# Fitting a nanobody to anthranilate 1,2-dioxygenase

The surface this nanobody covers on anthranilate 1,2-dioxygenase, from Pseudomonadota, is built from strands, loops and helices, with greasy side chains lying beside polar and charged ones. All structures and binding outcomes here are computed, not measured.

Target sequence: MISIENRNAVTDLLAAATLRLDEDELESWVECFEETAVYRILSRENVARGLPLPLFQCDNKNMLRDRVLSLRKANVTNPHRDCHVAGLPALEAEADGTISVTSSYALYQTDPDGVGRLFSVGRYRDRIRIAGSAAKFIERVVIVDMFSIPTMLSTPI

Starting binder: EVQLVESGGGLVQPGGSLRLSCAASDYLSSFLNMGWYRQAPGKGREFVAAIQLDGSTSYADSVKGRFTISRDNSKNTVYLQMNSLRAEDTAVYYCAAIKNSRTLKTYWGQGTQVTVSS

Numbering runs sequentially along each chain, with no antibody scheme. Every swap is in the binder, and each variant is built on and compared with the incumbent, the best design so far.

## 1. S58E+L104V

Q: Binder S58 in CDR2 hydrogen-bonds to target Q57 and D59, while L104 in CDR3 rests against target S43 and L55. Might S58E+L104V be expected to bind more poorly?

A: Yes, much poorer binding is expected, and no reliable pose emerges. Glutamate may repel target D59, and valine may be too short to fill leucine's place.

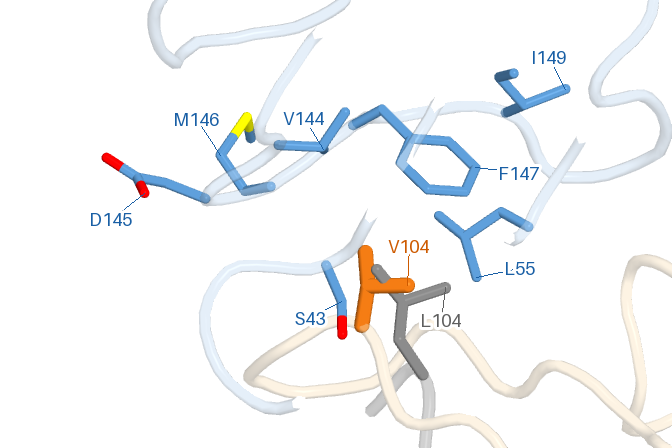
L104V near target S43, L55 and F147, with the old side chain gray, the new one orange and target residues blue. Dashes in these pictures mark polar contacts in a single prediction; the text follows the consensus of the predictions, so the two can differ.

## 2. L32V+I98L

Q: Binder L32 in CDR1 contacts target L55, and I98 in CDR3 contacts target L53 and L55. Is predicted binding lower or higher after L32V+I98L?

A: Lower. Both positions keep their partners, but framework Y37 stops packing against target L53. Even conservative swaps may disturb the fit around these leucines.

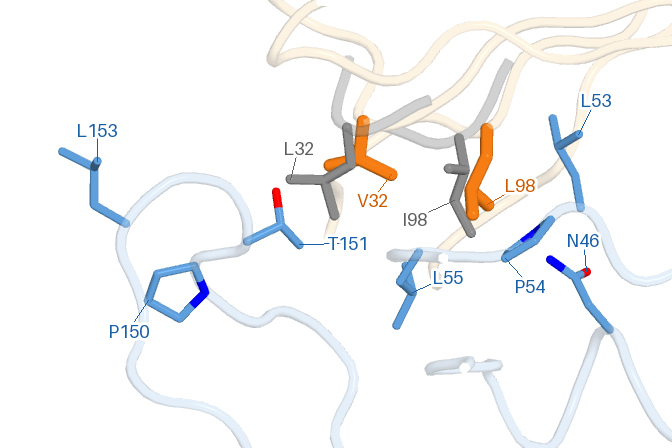
I98L and L32V near target L53, P54 and L55.

## 3. N33D+S58Q

Q: Binder N33 in CDR1 lies against target L53 and hydrogen-bonds to the target P54 backbone; S58 bonds to target Q57 and D59. What happens to predicted binding with N33D+S58Q?

A: It falls steeply, leaving no trustworthy pose. Aspartate lacks asparagine's side-chain hydrogen-bond donor, which could matter, though either swap may be responsible.

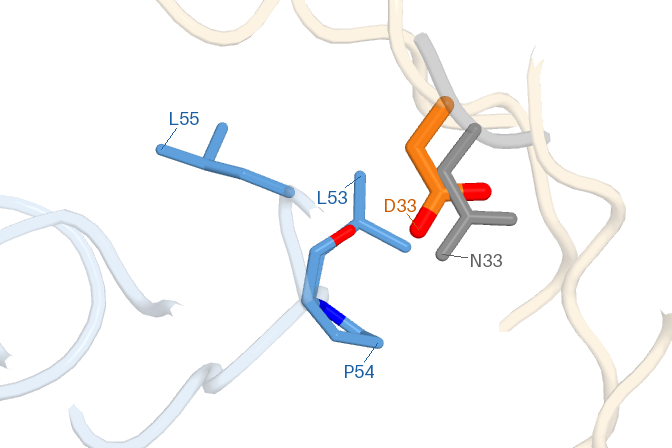
N33D near target L53, P54 and L55.

## 4. S56N+S101T

Q: Binder S56 in CDR2 grazes target M63, and S101 in CDR3 has no lasting target contact. Is S56N+S101T predicted to be the better binder?

A: No, it is predicted to be worse. N56 still only grazes target M63 and T101 finds no steady partner, so the contacts do not explain the loss.

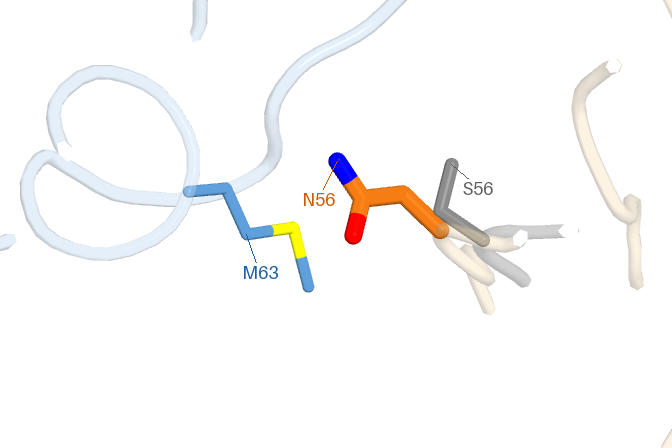
S56N near target M63.

## 5. L32G+N100L

Q: Binder L32 touches target L55, and N100 in CDR3 touches target T151. Quick check on the prediction for L32G+N100L: gain, loss, or wash?

A: A large loss, with no dependable pose. Glycine removes a hydrophobic side chain and may loosen CDR1, but its effect cannot be separated from that of N100L.

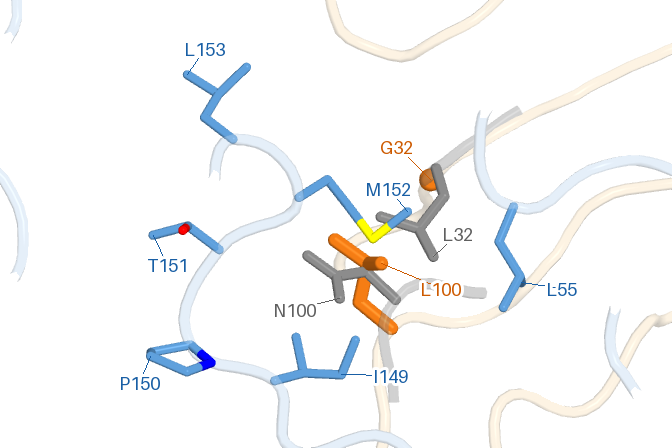
N100L and L32G near target L55, T151 and L153.

## 6. N33S+Q52D

Q: Binder N33 meets target L53 and the P54 backbone. Q52 in CDR2 lies against target F56 and Q57, hydrogen-bonding to the latter's backbone. Might N33S+Q52D be expected to bind more poorly?

A: Yes, far more poorly. S33 keeps the backbone bond but leaves target L53. D52 trades glutamine's contacts for a salt bridge with target R67, and binder S58 loses both hydrogen bonds. One new charge pair apparently cannot repay all that.

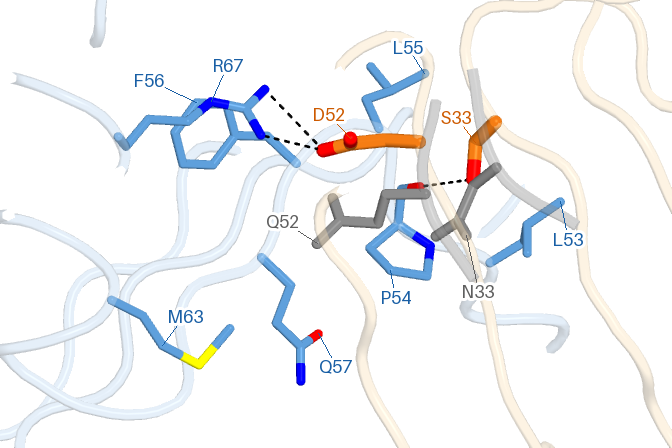
Q52D and N33S near target L53, P54, F56, Q57 and R67.

## 7. D54V+S101D

Q: Binder D54 in CDR2 forms a salt bridge with target R67, while S101 has no steady partner. Is predicted binding lower or higher after D54V+S101D?

A: Higher, so this becomes the incumbent. V54 nestles against target R67, and binder Q52 gains a hydrogen bond to that arginine while leaving target F56. D101 makes no lasting contact. Arginine's long side chain offers packing surface, and valine costs less to strip of water than aspartate, although S101D could also contribute.

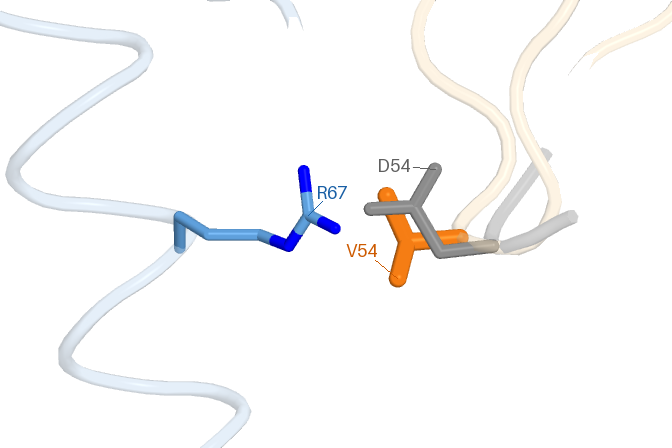
D54V near target R67.

## 8. S58R+R102P

Q: Binder S58 hydrogen-bonds to target Q57 and D59, and R102 in CDR3 brushes target I149. What happens to predicted binding with S58R+R102P?

A: It goes up, and both swaps join the incumbent. R58 lies along target Q57 and D59, forming a salt bridge with D59, while P102 sits against target I149. Binder Q52 regains target F56 but gives up its Q57 packing and R67 bond, and Y37 leaves target L51. Charge pairing and a stiffer CDR3 may both help.

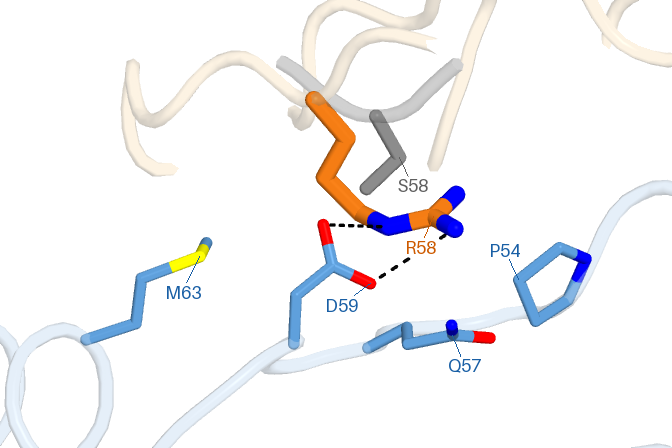
S58R near target Q57, D59 and M63.

## 9. L32E+L104F

Q: Binder L32 contacts target L55, and L104 now contacts target S43, L55 and F147. Is L32E+L104F predicted to be the better binder?

A: No, it is predicted to be much worse. E32 stays by target L55 and forms a salt bridge with R67. F104 keeps target S43 and L55 but exchanges F147 for V144 and I149. Despite some gains elsewhere, binder V54 loses target R67 and R58 loses its salt bridge. The added charge or bulk may shift CDR2's seating.

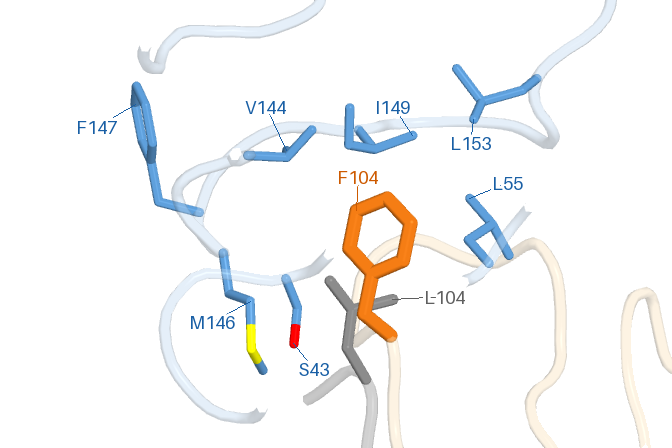
L104F near target S43, L55, V144, F147 and I149.

## 10. R58E+D101S

Q: Binder R58 touches target Q57 and pairs with D59, while D101 now skims target I149. Is the forecast for R58E+D101S a gain, a loss, or a wash?

A: A heavy loss. E58 hydrogen-bonds to target Q57 but brings negative charge close to D59, and S101 has no steady contact. Repulsion replacing attraction is the likeliest cause.

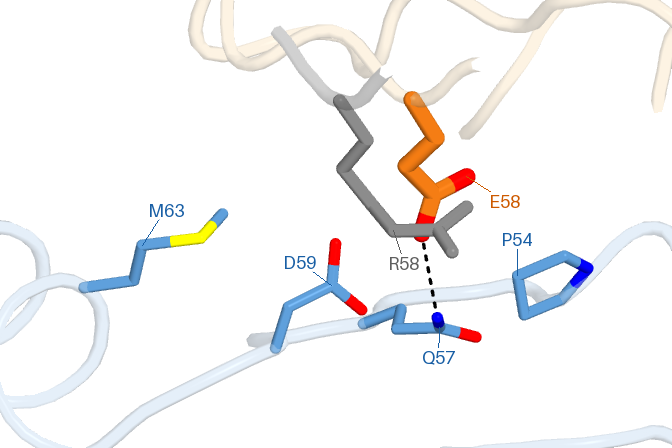
R58E near target Q57 and D59.

## 11. N33A+V54D

Q: Binder N33 touches target L53 and bonds to the P54 backbone, while V54 now rests on target F56 and R67. Might N33A+V54D be expected to bind more poorly?

A: Yes, poorer binding is expected. A33 keeps target L53 but cannot make the side-chain hydrogen bond. D54 keeps both partners and restores the salt bridge. The missing bond, the cost of partly burying aspartate, or both could account for the drop.

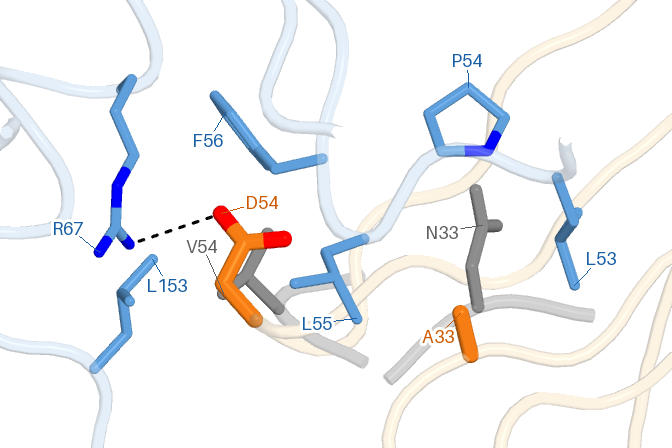
V54D and N33A near target L53, P54, F56 and R67.

## 12. L53E+R58E

Q: The binder's own L53, in CDR2, has no steady target contact; R58 meets target Q57 and D59. Is predicted binding lower or higher after L53E+R58E?

A: Much lower. E53 finds no partner, and E58 again bonds to target Q57 while crowding D59 with like charge. Binder Q52 loses target F56, and V54 loses R67. The repeated pattern strengthens the inference that an acid is unwelcome at 58.

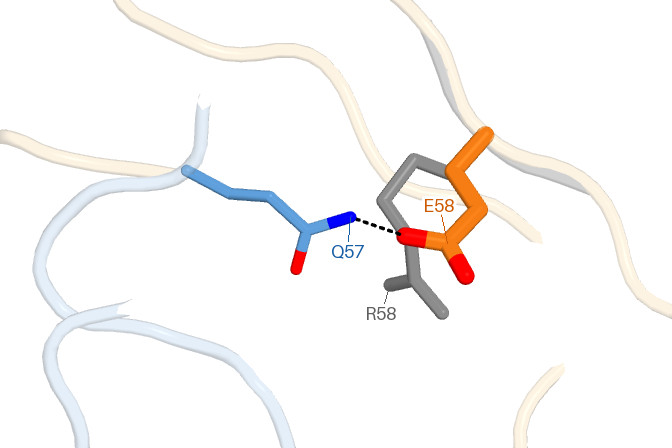
R58E near target Q57, with the old binder laid onto the new pose.

## 13. Q52N+T106V

Q: Binder Q52 touches target F56 and bonds to the Q57 backbone, while T106 in CDR3 lightly contacts target N46 and L51. What happens to predicted binding with Q52N+T106V?

A: It drops sharply, and the pose becomes uncertain. Asparagine is one carbon shorter and may not reach the backbone, though losing threonine's hydroxyl could matter too.

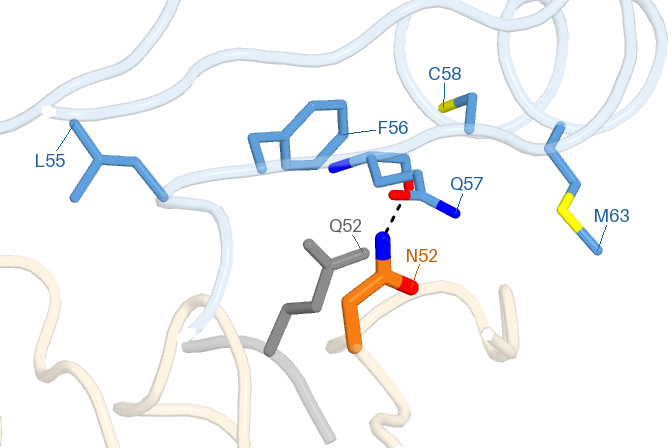
Q52N near target F56 and Q57.

## 14. L32F+D101Q

Q: Binder L32 leans on target L55, and D101 skims target I149. Is L32F+D101Q predicted to be the better binder?

A: No, it is predicted to be comparable, so the incumbent stays. F32 keeps target L55 and adds I149, T151 and L153, while Q101 has no steady partner. Binder S56 and R58 both gain target M63. There seems to be room for a ring at 32, but its benefit may be small or offset by D101Q.

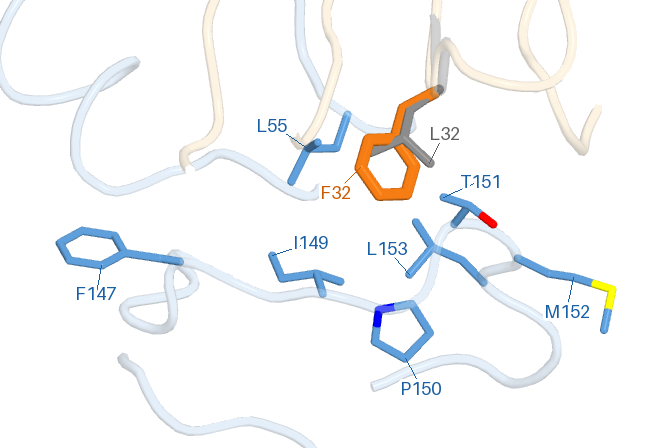
L32F near target L55, I149, T151 and L153.

## 15. T57Y+R58K

Q: Binder T57 in CDR2 grazes target M63, and R58 lies along target Q57 and D59, salt-bridged to the latter. Is T57Y+R58K a predicted gain, loss, or wash?

A: A large loss. Y57 only brushes target D59, and K58 makes faint contact with target Q57 and D59, without a salt bridge. Binder L104 gains target V144 and W108 gains L51, to little avail. Lysine may lack the fit of arginine's broad, flat tip, or tyrosine may displace it.

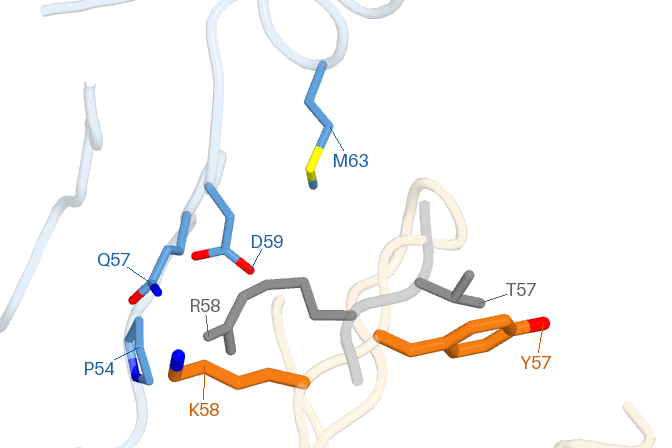
R58K and T57Y near target Q57, D59 and M63.

## What the target asks of a binder

The best design is variant 8, carrying D54V+S58R+S101D+R102P. It has a confidently modelled interface and is predicted to bind far better than the start.

Final binder: EVQLVESGGGLVQPGGSLRLSCAASDYLSSFLNMGWYRQAPGKGREFVAAIQLVGSTRYADSVKGRFTISRDNSKNTVYLQMNSLRAEDTAVYYCAAIKNDPTLKTYWGQGTQVTVSS

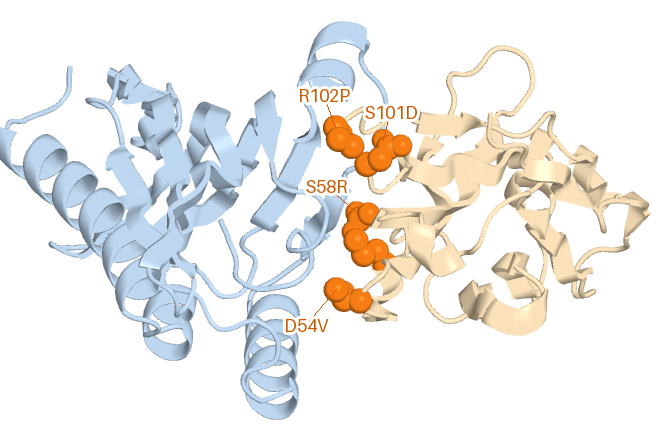
The whole final complex, with the target pale blue, the binder pale orange and side chains that differ from the start as orange spheres.

Because swaps come in pairs, advice on any single position is an inference. The predictions favor hydrophobic cover over target L53, L55 and F147, supplied by binder L32, Y37, I98 and L104, with phenylalanine apparently tolerated at 32. They also favor hydrogen bonds to the target backbone: binder Y37 to P52 and L53, N33 to P54, and Q52 to Q57.

Around that core, the favored design sets valine at 54 against target F56 and R67, arginine at 58 against target D59, and proline at 102 against target I149.

The predictions discourage acids at binder 32, 33, 52 and 58, shorter side chains at 32, 33 and 52, and changing the size of L104. Lysine is a doubtful substitute for R58, and no variant that adds a salt bridge to target R67 is predicted to come out ahead.